The surface that this nanobody covers on SdhE, an FAD assembly factor from Gammaproteobacteria, is mostly helical, with a short stretch of loop. It presents leucines and aromatic side chains together with acidic and basic ones.

The target sequence is: MRELDRLLERWLEQGWRASPTDEREAFLRLLDSEDDRLWKWFLGHERSDDPQVDALVQRIRSLPH

The starting nanobody is: AVQLQASGGGFVQPGGSLRLSCAASGFTHLLSVIGWFRQAPGKEREFVSAIELGSGITYYADSVKGRFTISRDNSKNTVYLQMNSLRAEDTATYYCAAALIEGIAESEFAYWGQGTQVTVSS

Structure prediction before any mutation:
Amino acid sequence: MRELDRLLERWLEQGWRASPTDEREAFLRLLDSEDDRLWKWFLGHERSDDPQVDALVQRIRSLPH
Amino acid sequence: AVQLQASGGGFVQPGGSLRLSCAASGFTHLLSVIGWFRQAPGKEREFVSAIELGSGITYYADSVKGRFTISRDNSKNTVYLQMNSLRAEDTATYYCAAALIEGIAESEFAYWGQGTQVTVSS
């Protein structure tokens, strides 16, 4: 899962320090998810049922390269 | 998820030594720092020591410098705290903690173990 790891690392670099507590907690819940569900979310094939996790997935997908 | 298991605590006389272990399991690829905090009854939790997993840079609280040494096993997700010349004031519950970004501010530590008791008494 190196592509997924790189995506998550980019967000940690760019977004984590500025994130409010509830967004940080949503990221930790995101990391608890199974890898195949994470890929479905990041590919846009599925949306998370948790609104905070879903919002975070969409923000991470939109990060500049 | 990340799980941290602290072990190695015990009873020891002043001047004695103990070695604590912190084993990390689960999704550990994103961890940047593993460290130790301690809390004595009725006191605030305080920083003891930490190591940056990428760079190997180590940090120590002034109260433990020269007596404690933090190290890691490169082939394992395990960090050790060697505690020498133990004193009564070192008595506390020792918690292993991990952070996703570099730095040692307590607020940046996202994962915490259950702790291991260290008691230094005659």
């Amino acid at each position: 899962m190196r592509e997924l790891d790189r995506l998550l690392e980019r967000w940690l670099e760019q977004g984590w320090r500025a994130s409010p507590t509830d967004e940080r907690e949503a990221f930790l819940r995101l990391l608890d998810s199974e890898d195949d569900r994470l890929w479905k979310w990041f590919l846009g094939h599925e949306r998370s049922d948790d609104p905070q996790v879903d919002a975070l997935v969409q923000r991470i997908r939109s990060l500049p390269h | 998820a990340v799980q941290l298991q602290a072990s190695g605590g015990g009873f020891v006389q002043p001047g004695g030594s103990l070695r604590l272990s912190c084993a990390a399991s689960g999704f550990t690829h994103l961890l940047s720092v593993i460290g130790w905090f301690r809390q004595a009854p009725g006191k605030e939790r305080e920083f003891v020591s930490a190591i940056e997993l990428g760079s190997g840079i180590t940090y120590y609280a002034d109260s433990v410098k020269g007596r404690f040494t933090i190290s890691r096993d490169n082939s394992k997700n395990t960090v050790y705290l060697q505690m020498n010349s133990l004193r009564a004031e070192d008595t506390a519950t020792y918690y292993c903690a991990a952070a996703l970004i570099e730095g040692i501010a307590e607020s940046e530590f996202a994962y915490w173990g259950q702790g291991t008791q260290v008691t230094v008494s005659s």

Residues are numbered sequentially along each chain, not by an antibody scheme. All structures and binding outcomes here are computed, not measured. Each variant is built on and compared with the reference, the best design so far.

The first variant carries F27R in CDR1. The starting nanobody has no reliably modelled binding position, so its Phe27 has no assignable contacts. Swap in F27R and the nanobody ends up a stronger predicted binder. Arg27 forms a salt bridge with target Asp35, hydrogen-bonds to the backbone of Leu31 and Ser33, and rests against Leu31. Its charged, hydrogen-donating tip probably anchors CDR1 as a phenyl ring cannot. This variant becomes the reference.

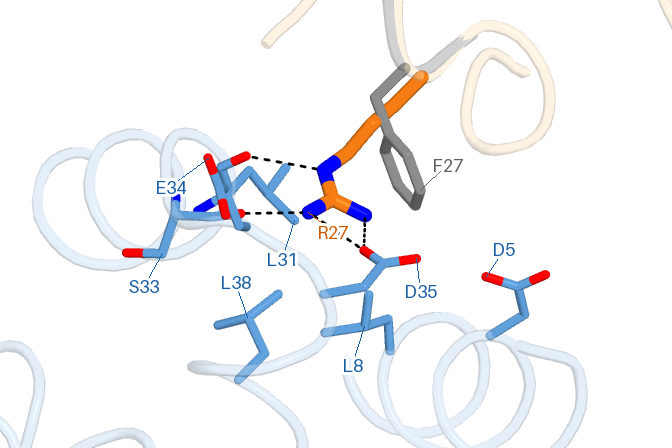
F27R, with the old side chain gray, the new one orange and target residues, including Leu31, Ser33 and Asp35, blue. These views use one predicted model apiece and draw its polar contacts as dashes; only those that persist from model to model count as bonds in the text.

R27Y replaces that arginine, while L100I alters a CDR3 leucine lying against target Leu12, Trp16 and Phe27. Together, the changes sharply decrease predicted affinity. The complex cannot be modelled with confidence. Tyrosine cannot form the salt bridge and isoleucine branches closer to the backbone, so either edit could be responsible.

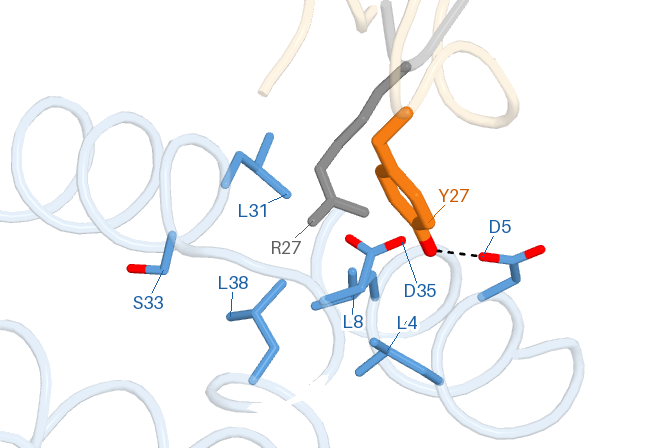
R27Y near target Leu31, Ser33 and Asp35.

E108W changes a CDR3 glutamate that hydrogen-bonds to target Trp16 and pairs with Arg24. According to the structural model, it greatly decreases binding. No dependable placement emerges, plausibly because a bulky, neutral ring cannot replace the carboxylate's polar interactions.

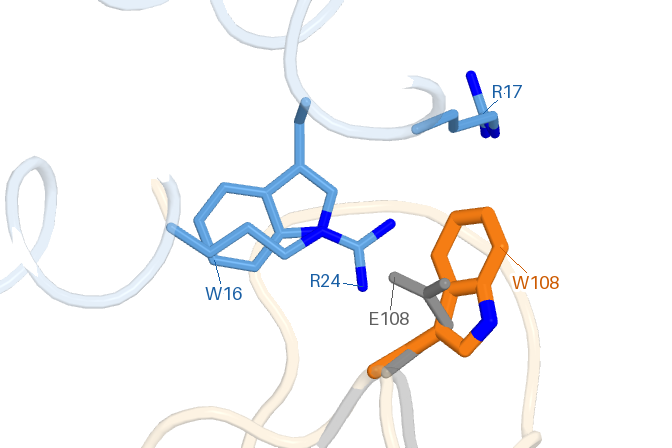
E108W near target Trp16, Arg17 and Arg24.

L30F alters a CDR1 contact with target Leu8 and Leu31, and I101V a CDR3 contact with Trp16 and Arg17. With both swapped in, the nanobody ends up a weaker binder in the prediction. Phe30 additionally reaches target Asp5, Glu9 and Leu12, and Val101 keeps the same partners, but binder Arg27 no longer rests on Leu31. The larger ring may displace CDR1, although the two edits cannot be separated. Touching more residues need not mean fitting better.

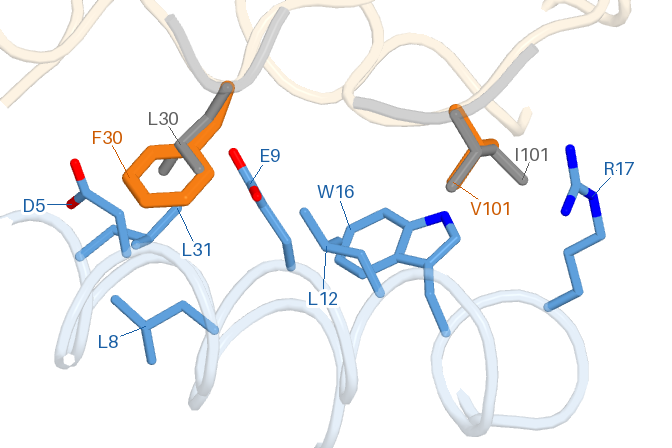
L30F and I101V near target Leu8, Leu31, Trp16 and Arg17.

I101Y replaces the same isoleucine against target Trp16 and Arg17. The change does not appreciably alter computed affinity. Tyrosine meets both residues, suggesting that there is room for a ring, and the reference keeps Ile101.

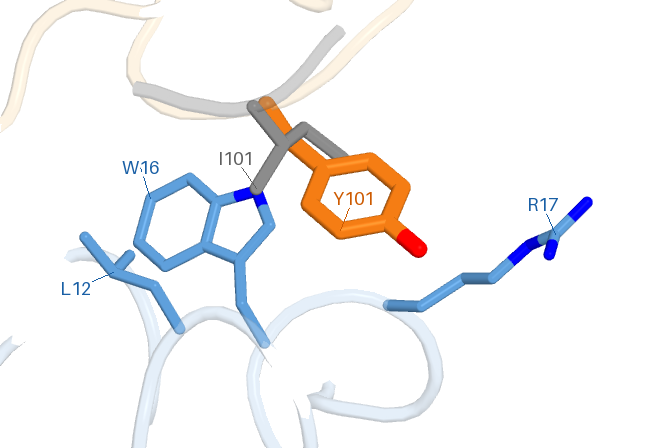
I101Y beside target Leu12, Trp16 and Arg17.

L30N puts a polar group at the contact with target Leu8 and Leu31, and E108D shortens the acid that reaches Trp16 and Arg24. According to the model, the pair decreases binding. The nanobody's position becomes uncertain. Lost hydrophobic contact, shorter reach or both could account for this.

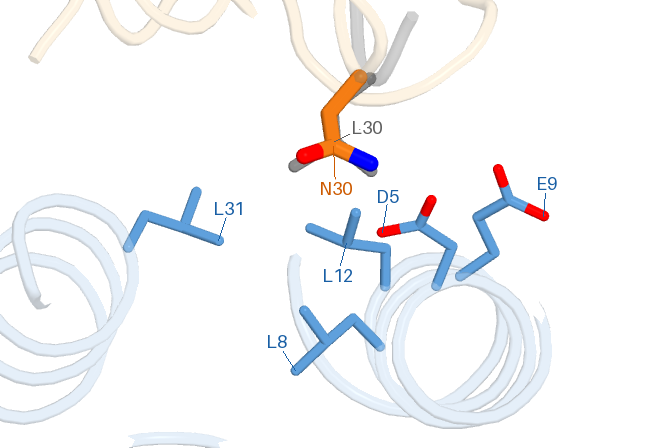
L30N near target Leu8, Leu12 and Leu31.

G103E adds a side chain at a CDR3 glycine that has no consistent contact with the target. Swap it in and the nanobody is predicted to be a much stronger binder. Glu103 forms a salt bridge with target Arg17, and this added charge pair is the likely reason. The reference now carries F27R and G103E.

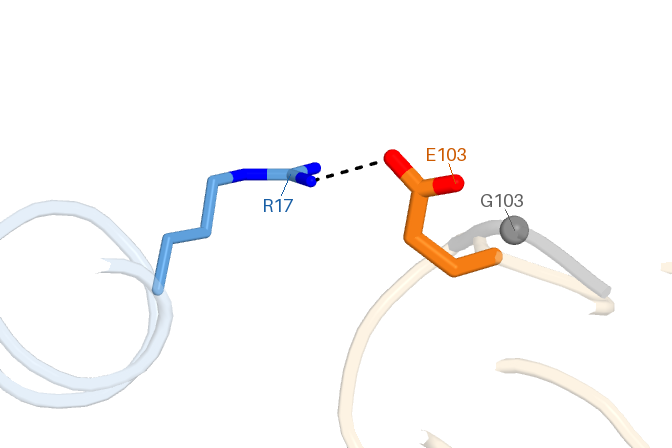
G103E beside target Arg17.

L100W enlarges the residue seated on target Leu12, Trp16 and Phe27. The change steeply lowers expected affinity. Trp100 keeps those partners and adds Leu31, while binder Leu30 and Ala110 gain contacts with target Glu9 and Trp16, respectively. However, binder Arg27 loses its hydrogen bonds to the target backbone, and Ala1 leaves target Asp32. The large ring probably shifts the nanobody enough to disturb its CDR1 anchor.

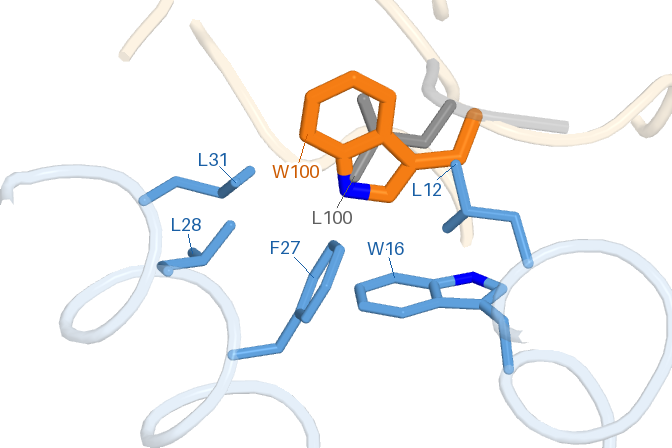
L100W among target Leu12, Trp16, Phe27 and Leu31.

E103R reverses the charge paired with target Arg17. In the model, it greatly decreases binding. Two positive side chains now lie close together, so repulsion presumably replaces attraction.

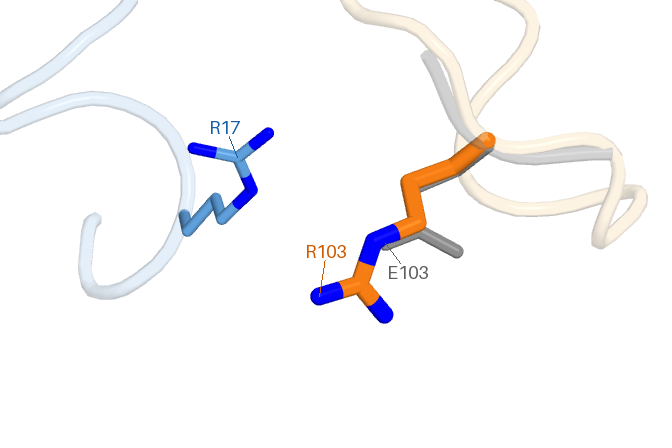
E103R beside target Arg17.

I101G removes the side chain lying on target Trp16 and Arg17. With glycine swapped in, the nanobody ends up a far weaker predicted binder. Gly101 only grazes Trp16. Lost packing is the likely cost, perhaps along with a more flexible CDR3.

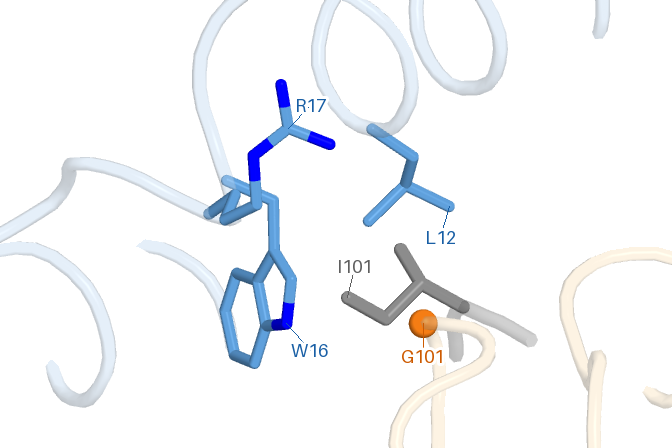
I101G near target Leu12, Trp16 and Arg17.

I101L offers the same target residues, Trp16 and Arg17, an isomer of isoleucine. The change sharply decreases computed affinity. Leucine still touches both, so the contacts do not explain the result, particularly as tyrosine is tolerated on the earlier reference.

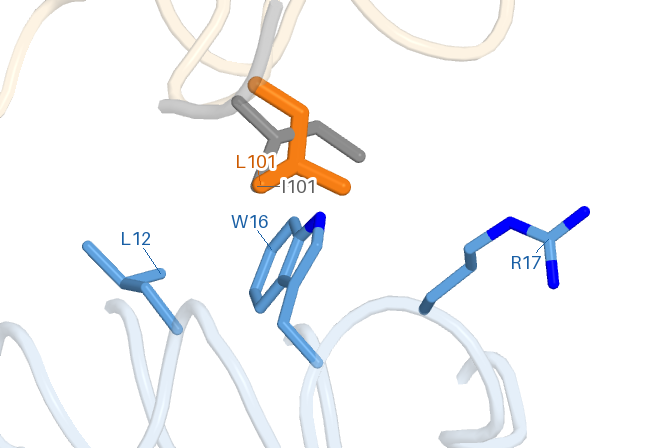
I101L near target Leu12, Trp16 and Arg17.

L100Q places an amide at the contact with target Leu12, Trp16 and Phe27, and S107G removes a CDR3 side chain that only brushes Arg24. According to the model, these edits greatly decrease binding. No trustworthy arrangement of the complex results. A polar group on a hydrophobic patch is a plausible cause, though the glycine may contribute.

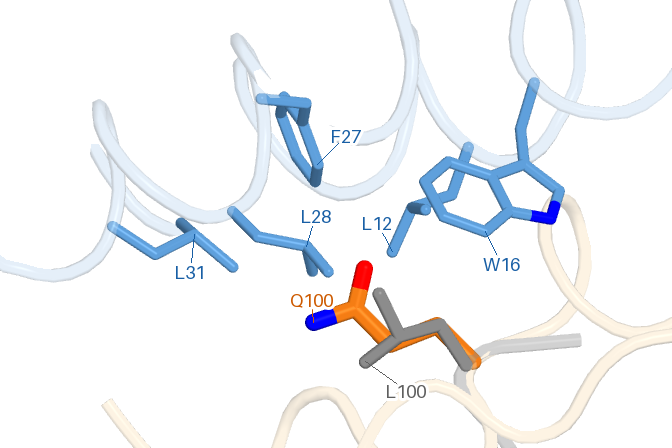
L100Q, superimposed on the reference's binding position, near target Leu12, Trp16 and Phe27.

E108Q neutralizes the partner of target Trp16 and Arg24 while preserving its size. Swap it in and the nanobody is expected to be a much weaker binder. Gln108 retains the hydrogen bond to Trp16 but loses the salt bridge, which points to charge as an important property here.

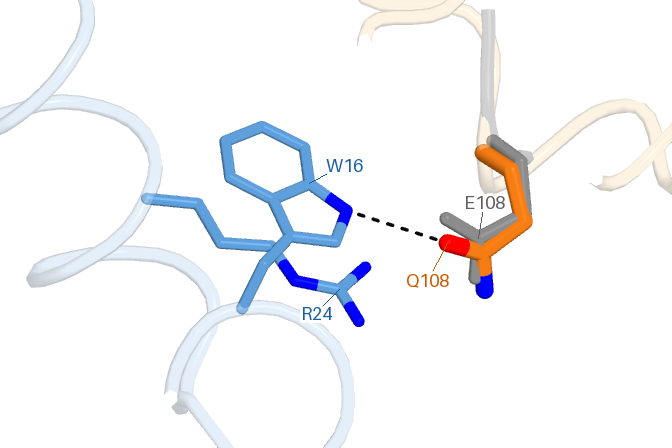
E108Q beside target Trp16 and Arg24.

R27K changes the residue that engages target Asp35, Leu31 and Ser33, and comes with I101L at the Trp16 and Arg17 contact. The changes strongly reduce predicted affinity. Lys27 keeps the salt bridge and the packing against Leu31 but lacks the backbone hydrogen bonds. Leu101 adds target Leu12, and binder Leu30 loses target Leu8. Because I101L alone is very costly, the share due to lysine is unknown.

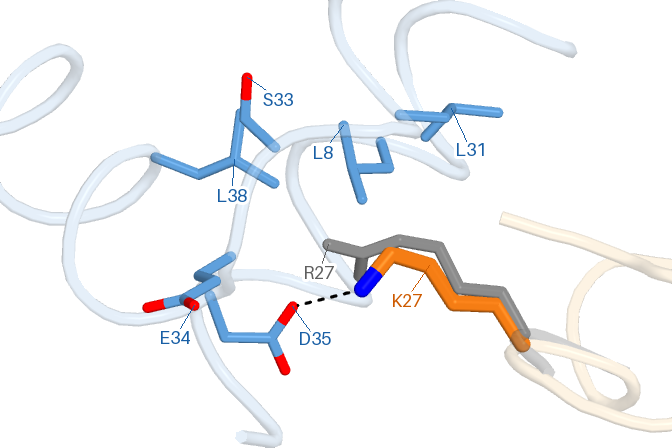
R27K near target Leu31, Ser33 and Asp35.

R27F puts the starting phenylalanine at the contact with target Leu31, Ser33 and Asp35. According to the model, it greatly decreases binding. The ring touches Leu31 but makes none of arginine's polar interactions, and binder Ala1 loses its backbone hydrogen bond to Leu31. The salt bridge from Glu103 apparently cannot make up for these losses.

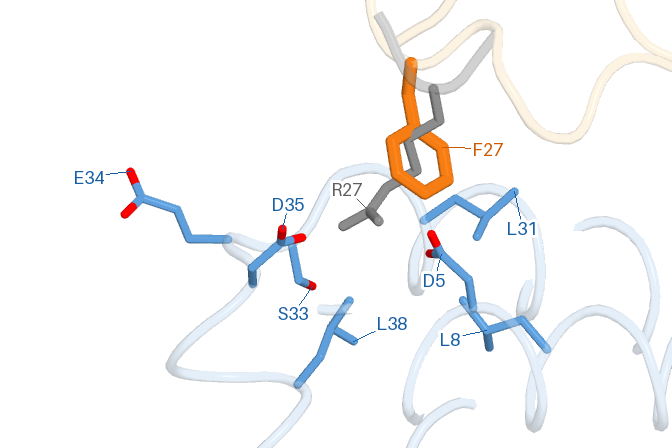
R27F near target Leu31, Ser33 and Asp35.

E103Q and E108Q neutralize the acids paired with target Arg17 and Arg24. Swap in both and the nanobody ends up a far weaker binder in the prediction. Gln103 scarcely reaches Arg17, and Gln108 keeps only the hydrogen bond to target Trp16. This fits a need for negative charge, although E108Q alone already produces a large loss.

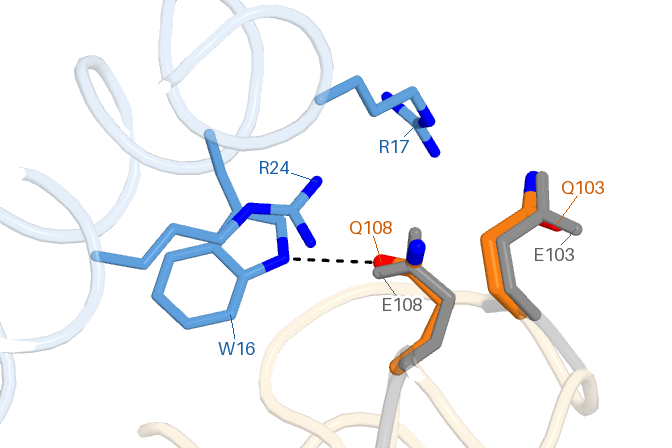
E103Q and E108Q with target Trp16, Arg17 and Arg24.

E103D shortens the acid paired with target Arg17, and A110V enlarges a CDR3 alanine resting on target Leu28. Together, the changes increase predicted affinity. Asp103 preserves the salt bridge, while Val110 touches target Trp16 as well as Leu28. Fuller hydrophobic packing or a less flexible acid could explain the gain, and neither edit is tested alone. Both pass into the reference.

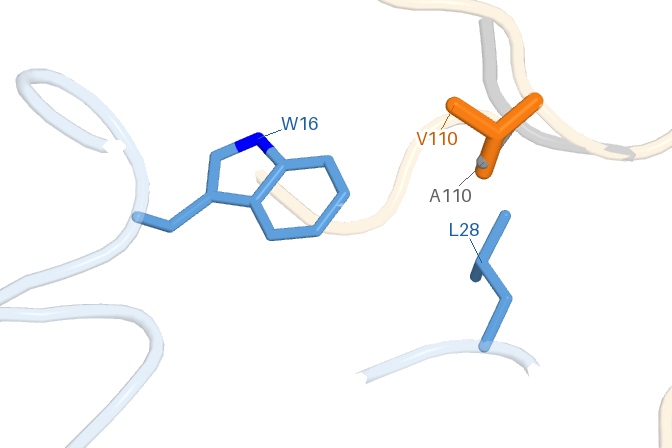
A110V beside target Trp16 and Leu28.

On this reference, R27F again replaces the arginine that meets target Leu31, Ser33 and Asp35. In the model, it sharply decreases binding. The ring now lies against target Leu8, and binder Leu30 gains contacts with target Glu9 and Leu12. The arginine's polar interactions and the hydrogen bond from binder Ala1 are gone, and the added packing seems a poor substitute.

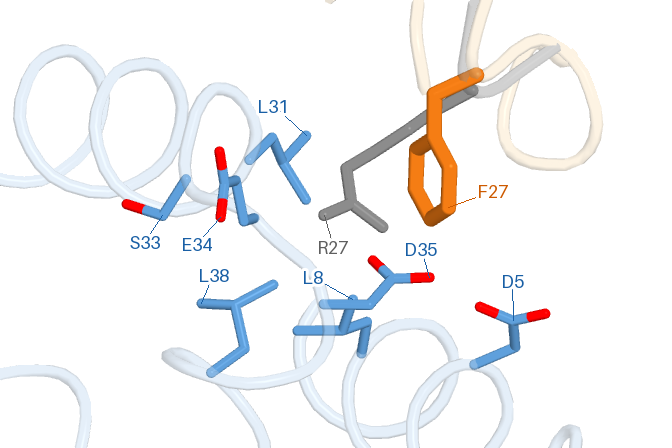
R27F near target Leu8, Leu31 and Asp35.

The best design in the series carries F27R, G103D and A110V relative to the start. It has a confidently modelled interface and is predicted to bind far better than the starting nanobody.

Its sequence is: AVQLQASGGGFVQPGGSLRLSCAASGRTHLLSVIGWFRQAPGKEREFVSAIELGSGITYYADSVKGRFTISRDNSKNTVYLQMNSLRAEDTATYYCAAALIEDIAESEFVYWGQGTQVTVSS

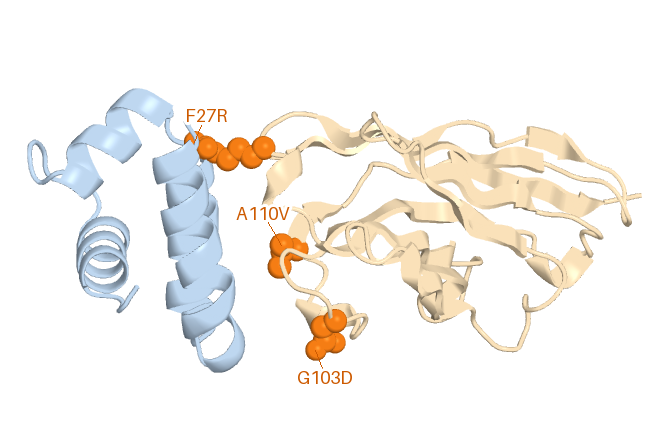
The final complex, with the target pale blue, the binder pale orange and side chains that differ from the start as orange spheres.

Against this face of SdhE, the predictions favor closely fitted hydrophobic contacts supported by complementary charges. In CDR1, they favor arginine at position 27, which engages both target Asp35 and the backbone of Leu31 and Ser33, and leucine at 30 against target Leu8 and Leu31. In CDR3, they favor an acid at 103 for target Arg17 and glutamate at 108 for target Arg24 and Trp16.

Binder Leu100, Ile101 and Val110 gather around target Trp16. Tyrosine appears tolerable at 101, and valine at 110 is supported only in combination with Asp103. Binder Ala1, His29 and Tyr111 contact target Leu31, Asp5 and Leu28, respectively, but their alternatives are untested.

The predictions disfavor phenylalanine at binder position 27, tryptophan at 100, glycine or leucine at 101, positive charge at 103 and loss of charge at 108. They also argue against extra bulk when its new contacts come at the expense of existing hydrogen bonds.